The target is the plasmid stabilization protein from the Parcubacteria group.

Target sequence: MSLDANWELSVDPKVYKELSKIPKDYADKIIGVIESLAFDPYAGDIEKIKDEQCVWRRRVGRYRIFYELYPDSKLVSVFHIEIRGSKTY

Starting nanobody (numbered sequentially): QVQLVESGGGLVQPGGSLRLSCVDSRSILAGSIANWYRQAPGKERELVAALDIFGSTNYADSVKGRFTISRDNAKNTVYLQMRDLKPEDTAVYYCNLDDVIRKESSPWGQGTQVTVSS

All structures, contacts and binding outcomes here were computed, not measured.

Bearing the Ile101→Leu mutation in CDR3, the binder was predicted to bind less strongly. Ile101 had nestled against target Val11, Tyr16, Leu19, Ile31 and Ile34, whereas the leucine variant could not be placed reliably on the target. Leucine is just as large and similarly greasy but branches one carbon further out, so this hydrophobic patch seemed sensitive to shape.

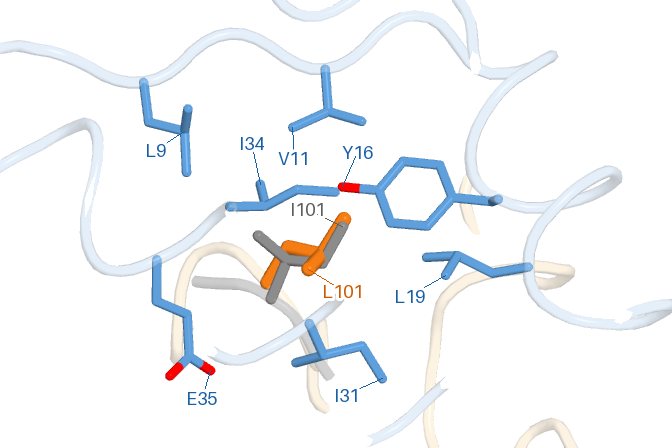
Ile101→Leu, with the old side chain gray, the new one orange, and target residues including Val11, Tyr16 and Ile31 blue. The close-ups each come from a single predicted structure, whose polar contacts are dashed; the text goes by what most predictions agree on, which may be fewer bonds.

The CDR2 variant Ile53→Val/Phe54→Pro was modelled as a worse binder than the running best. Ile53 had only grazed target Ser20, while Phe54 had lain against target Lys24 and Ala27. No convincing complex emerged. Proline removes the aromatic ring and restricts the backbone, making it the likelier culprit, though the two mutations were not separated.

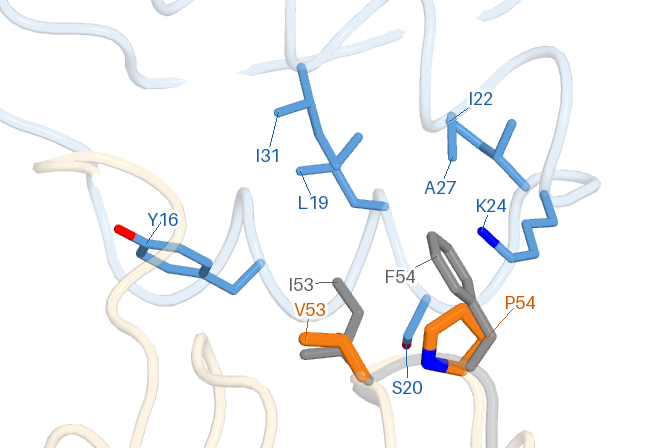
Ile53→Val/Phe54→Pro, overlaid on the earlier pose near target Ser20, Lys24 and Ala27.

Ile53→Phe/Lys103→Asn was expected to leave the binder less able to bind. It put a bulky ring beside target Ser20 and removed the CDR3 charge that had formed a salt bridge with target Glu35. The binding geometry became uncertain, and either crowding or the missing charge could have been responsible.

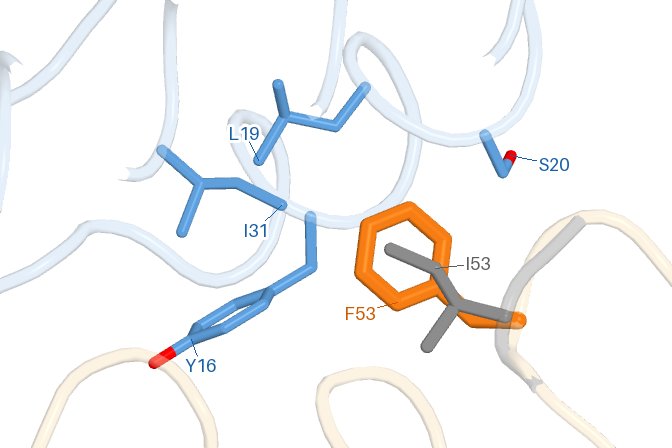
Ile53→Phe, overlaid on the earlier pose near target Tyr16, Leu19 and Ser20.

With Arg102→Glu/Lys103→Arg in CDR3, predicted binding was weaker. Arg102 had hydrogen-bonded to the backbone of target Leu9, and Lys103 had paired with target Glu35. Arginine kept the positive charge at 103, but glutamate at 102 normally donates no side-chain hydrogen bond and might have repelled that target glutamate. There was no dependable structure to check this against.

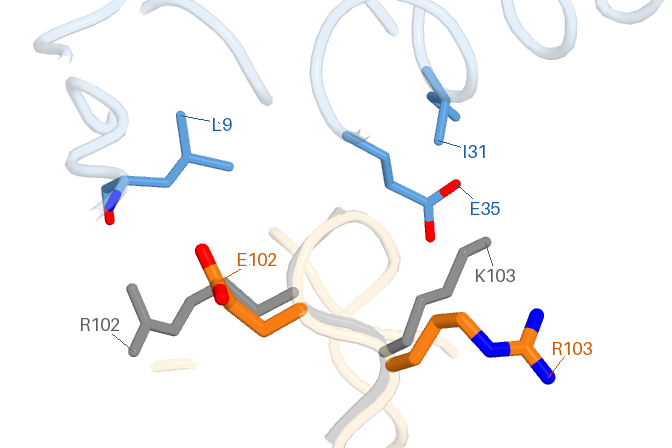
Arg102→Glu/Lys103→Arg, overlaid on the earlier pose near target Leu9 and Glu35.

The Ile53→Leu/Ile101→Leu variant was computed to be a worse binder than the running best, still the starting design. It altered both the light touch on target Ser20 and the packing around target Tyr16 and Ile31, and gave no clear binding mode. Leu101 had already hurt on its own, so this round said little about Leu53.

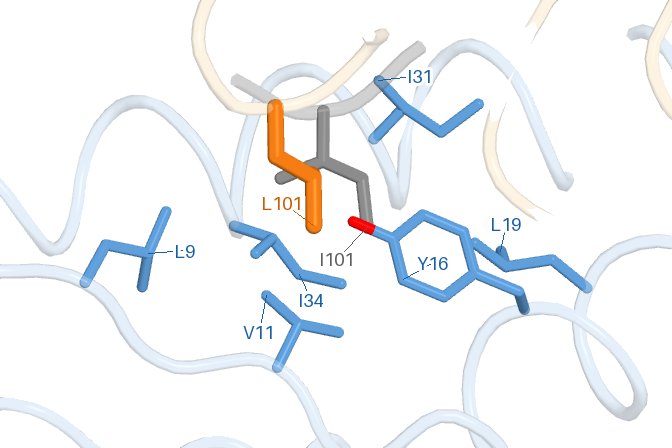
Ile101→Leu, overlaid on the earlier pose among target Val11, Tyr16 and Ile34.

Phe54→Ala/Arg102→Leu was predicted to reduce the binder's ability to bind. Alanine stripped away the ring that had covered target Lys24 and Ala27, and leucine's side chain could not replace the hydrogen bond to target Leu9. The variant's placement was unreliable, and either loss might have mattered.

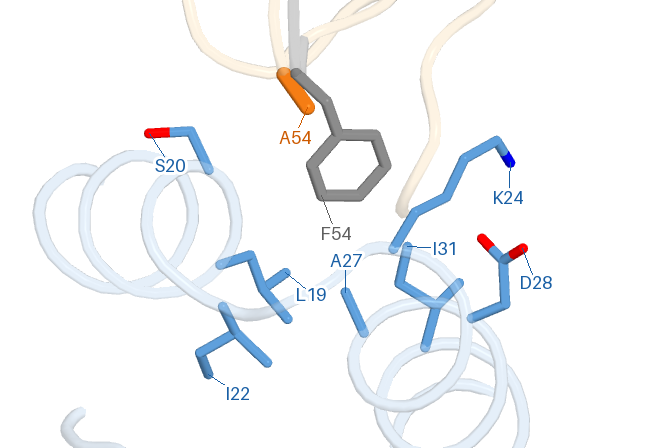
Phe54→Ala, overlaid on the earlier pose near target Lys24 and Ala27.

Carrying Arg102→Phe, the binder was predicted to bind more strongly, and this became the running best. The hydrogen bond to the target's Leu9 backbone gave way to packing against target Leu9 and Val11. These strand residues are nonpolar, so covering them with a ring was probably worth more than one polar contact from a flexible, charged side chain.

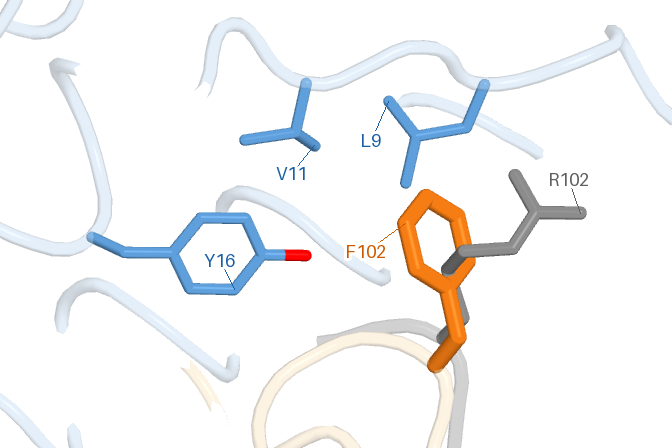
Arg102→Phe beside target Leu9, Val11 and Tyr16.

On this new background, the Ile101→Leu variant was modelled as a far worse binder than the running best. Ile101 had still occupied the patch formed by target Val11, Tyr16, Leu19, Ile31 and Ile34, and leucine again yielded no trustworthy complex. The neighbouring Phe102 apparently did not relieve the mismatch in shape.

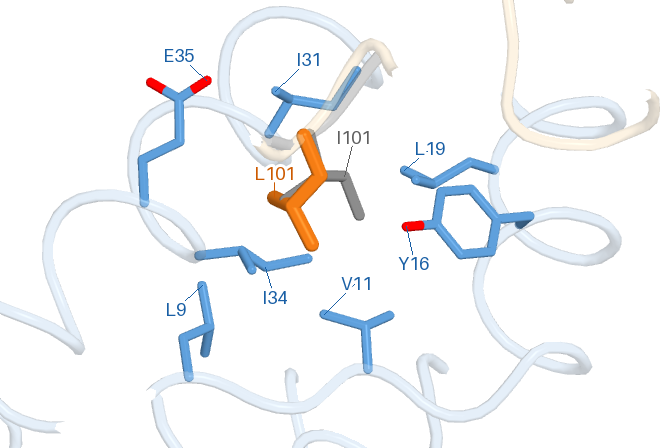
Ile101→Leu, overlaid on the earlier pose among target Tyr16, Leu19 and Ile31.

Asp99→Thr/Ile101→Val was expected to leave the binder better able to bind, and both CDR3 mutations were kept. Asp99 had hydrogen-bonded to and rested on target Tyr16, whereas Thr99 made no lasting contact. The smaller Val101 retained only Tyr16 among its target partners.

Nearby, binder Phe102 left target Val11, settled against target Glu35 and Ala38, and gained a backbone hydrogen bond to Glu35, while binder Lys103 lost its salt bridge. The contacts at the mutated positions did not explain the gain. The loop may have reseated more favorably, but neither mutation could be credited alone.

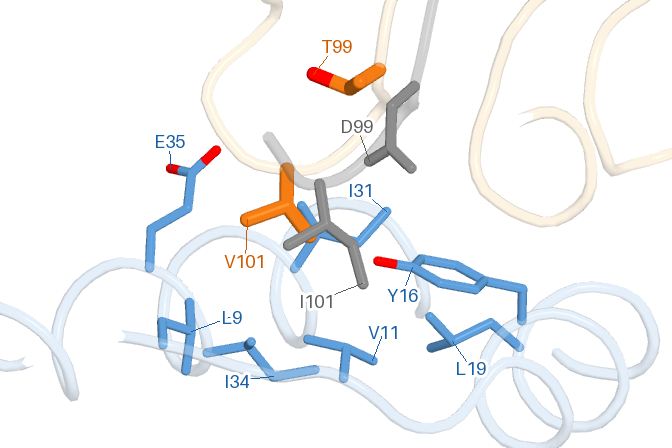
Asp99→Thr/Ile101→Val near target Tyr16, Ile31 and Glu35.

Bearing Asp98→Glu/Val101→Met, the binder was computed to bind more strongly, and the pair was carried forward. Neither acid at CDR3 position 98 held a steady contact with the target. Where valine had reached only target Tyr16, methionine also reached Val11, Ile31, Ile34 and Glu35, although binder Phe102 lost touch with target Ala38. A long, unbranched side chain can plausibly bend into a patch that leucine fits poorly, but an indirect contribution from Glu98 could not be excluded.

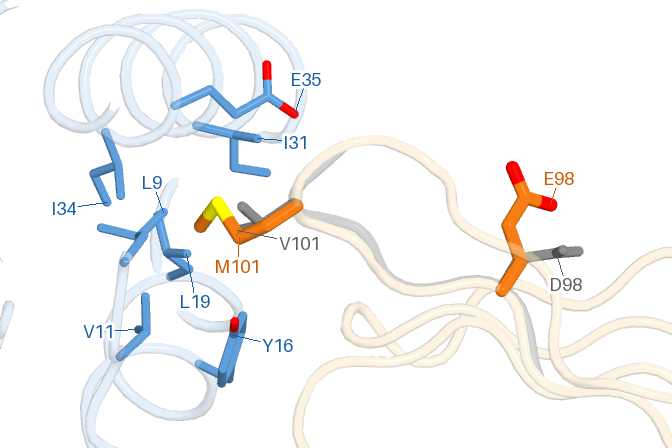
Asp98→Glu/Val101→Met with target Val11, Tyr16, Ile31, Ile34 and Glu35.

The Ile53→Leu/Phe54→Tyr variant was predicted to be a worse binder than the running best. Ile53 had brushed target Tyr16, Leu19 and Ser20, and leucine sat more firmly on Tyr16. Tyr54 kept the ring's contacts with target Ser20, Lys24 and Ala27 and added a hydrogen bond to target Asp28. These contacts did not account for the decline, which shows that an extra hydrogen bond need not mean a better design.

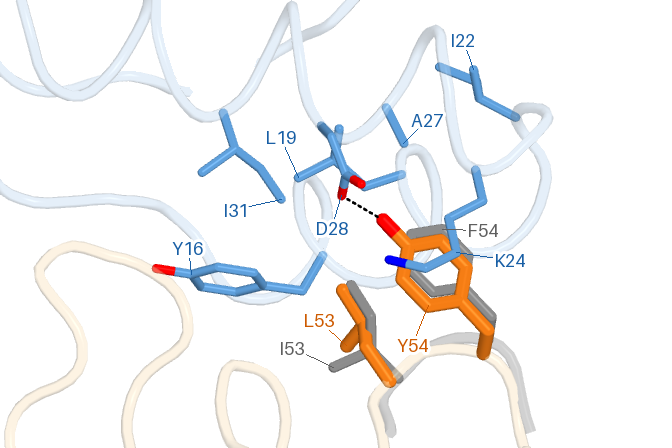
Ile53→Leu/Phe54→Tyr near target Tyr16, Lys24, Ala27 and Asp28.

Ala30→Val/Ile53→Leu was expected to leave the binder much less able to bind. Ala30 in CDR1 had skimmed target Pro13 and Tyr16, and Ile53 had touched that same tyrosine lightly. No credible complex was obtained. Extra bulk or shifted branching might have crowded this target helix, but such faint contacts offered little explanation for so large a drop.

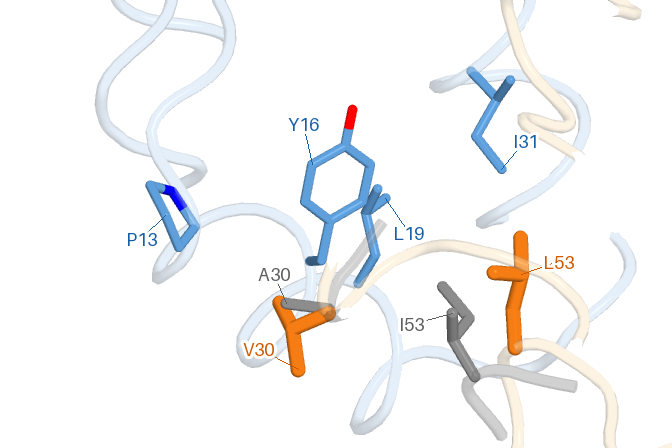
Ala30→Val/Ile53→Leu, overlaid on the earlier pose near target Pro13, Tyr16 and Leu19.

With Asp52→Trp/Ile53→Val in CDR2, modelled binding was far weaker. Asp52 had sat just within reach of target Lys24, so tryptophan replaced a complementary charge with a very large ring, while valine shortened the side chain facing target Tyr16, Leu19 and Ser20. Either could have contributed to the lack of a well-defined complex.

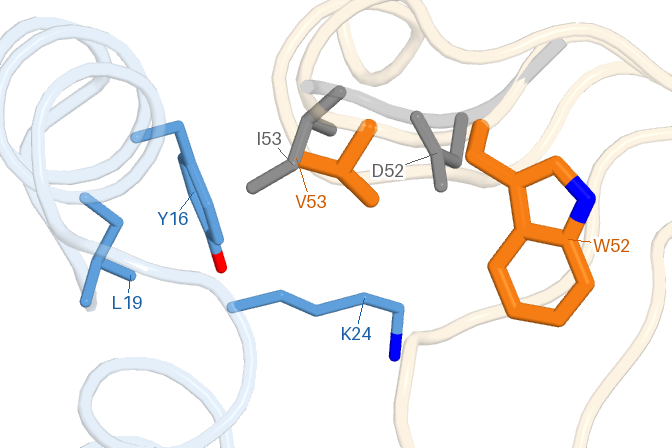
Asp52→Trp/Ile53→Val, overlaid on the earlier pose near target Tyr16, Leu19 and Lys24.

The Gly31→Tyr/Val100→Tyr variant was computed to be a far worse binder than the running best. Gly31 in CDR1 had just reached target Tyr16, and Val100 in CDR3 had leaned on target Tyr16 and Ile31. The variant had no reliable orientation, perhaps because there was no room for two more rings around the target's tyrosine.

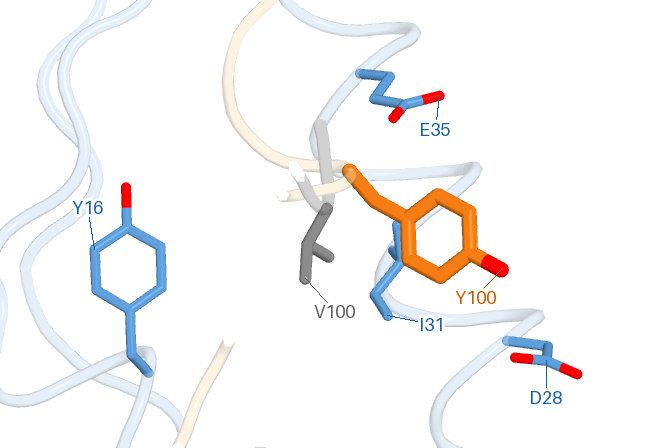
Val100→Tyr with target Tyr16, Asp28, Ile31 and Glu35.

Ile53→Leu/Phe102→Ile was predicted to leave the binder far less able to bind. Ile53 had been peripheral, but Phe102 had by now spanned target Leu9, Glu35 and Phe39 while keeping its backbone hydrogen bond to Glu35. The new complex was too uncertain to read. Isoleucine probably could not cover the same surface, although Leu53 may have shared the blame.

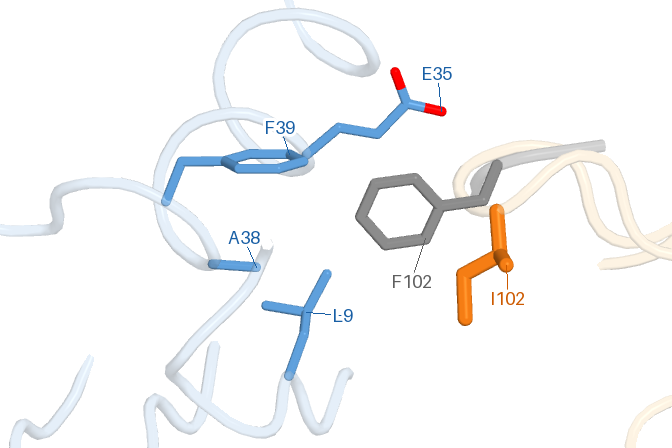
Phe102→Ile, overlaid on the earlier pose near target Leu9, Glu35 and Phe39.

Carrying Met101→Ser/Phe102→Leu, the binder was expected to bind much less strongly. Small, polar serine replaced the methionine that had stretched from target Val11 to Ile31 and Ile34, and leucine replaced the ring against target Leu9 and Phe39. No convincing arrangement remained, plausibly because two adjacent hydrophobic anchors shrank at once.

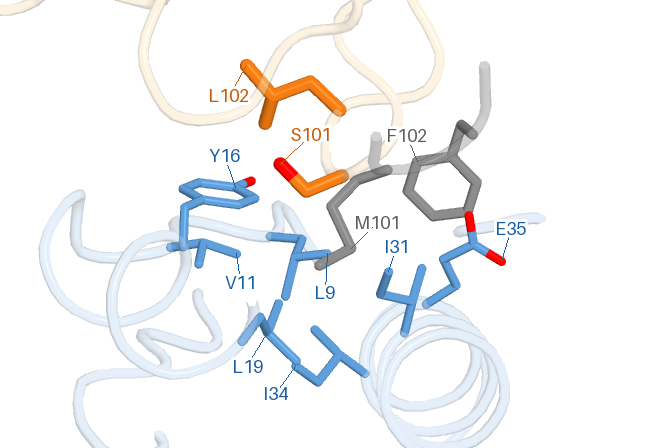
Met101→Ser/Phe102→Leu, overlaid on the earlier pose among target Leu9, Val11, Ile31 and Ile34.

The Ala30→Tyr/Phe54→Ile variant was modelled as a much worse binder than the running best. It added a ring where alanine had scarcely met target Pro13 and Tyr16, and removed one from target Ser20, Lys24 and Ala27. With no dependable complex to inspect, crowding at CDR1 and lost packing at CDR2 both remained possible.

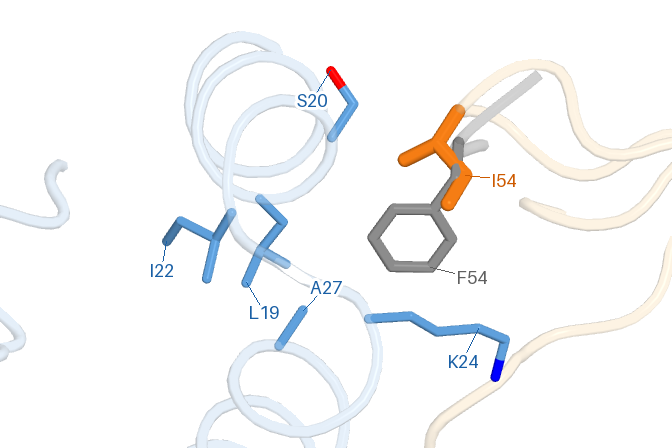
Phe54→Ile, overlaid on the earlier pose near target Ser20, Lys24 and Ala27.

Phe102→Leu alone was predicted to cut the binder's ability to bind sharply. Phenylalanine had engaged target Leu9, Glu35 and Phe39, while the leucine variant could not be positioned with confidence. This isolated mutation suggested that hydrophobicity was not enough at 102, and that the ring's size and flat face mattered.

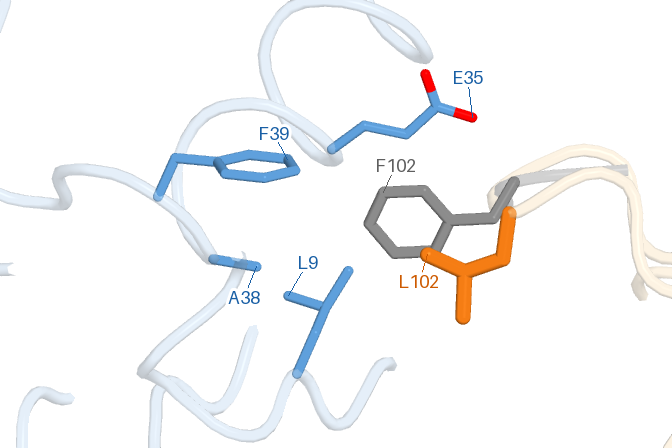
Phe102→Leu, overlaid on the earlier pose near target Leu9, Glu35, Ala38 and Phe39.

The best design overall carried Asp98→Glu/Asp99→Thr/Ile101→Met/Arg102→Phe. It was predicted to bind far better than the starting nanobody, with moderate confidence in the modelled interface.

Final sequence: QVQLVESGGGLVQPGGSLRLSCVDSRSILAGSIANWYRQAPGKERELVAALDIFGSTNYADSVKGRFTISRDNAKNTVYLQMRDLKPEDTAVYYCNLETVMFKESSPWGQGTQVTVSS

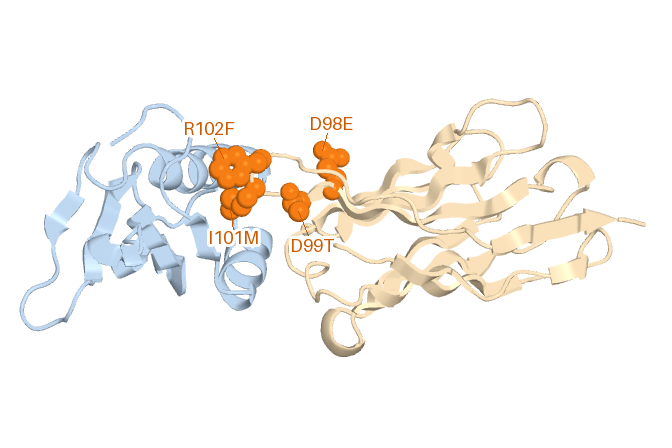
The whole final complex, with the target pale blue, the binder pale orange, and side chains that differ from the start as orange spheres.

For this target, the predictions favor a hydrophobic CDR3 segment supported by one CDR2 ring. In the binder, that means a compact Val100 against target Tyr16 and Ile31, and a flexible Met101 across target Val11, Tyr16, Ile31, Ile34 and Glu35. The best-supported preference is for an aromatic Phe102, which meets target Leu9, Glu35 and Phe39. Binder Phe54 completes the interface on target Ser20, Lys24 and Ala27, and the original polar contacts from binder positions 99, 102 and 103 appear dispensable.

The predictions argue most directly against leucine at binder position 101 or 102. Less certainly, since these mutations came in pairs, they also disfavor replacing Ile53 or Phe54, putting serine at 101, or adding bulk at 30, 31, 52 or 100.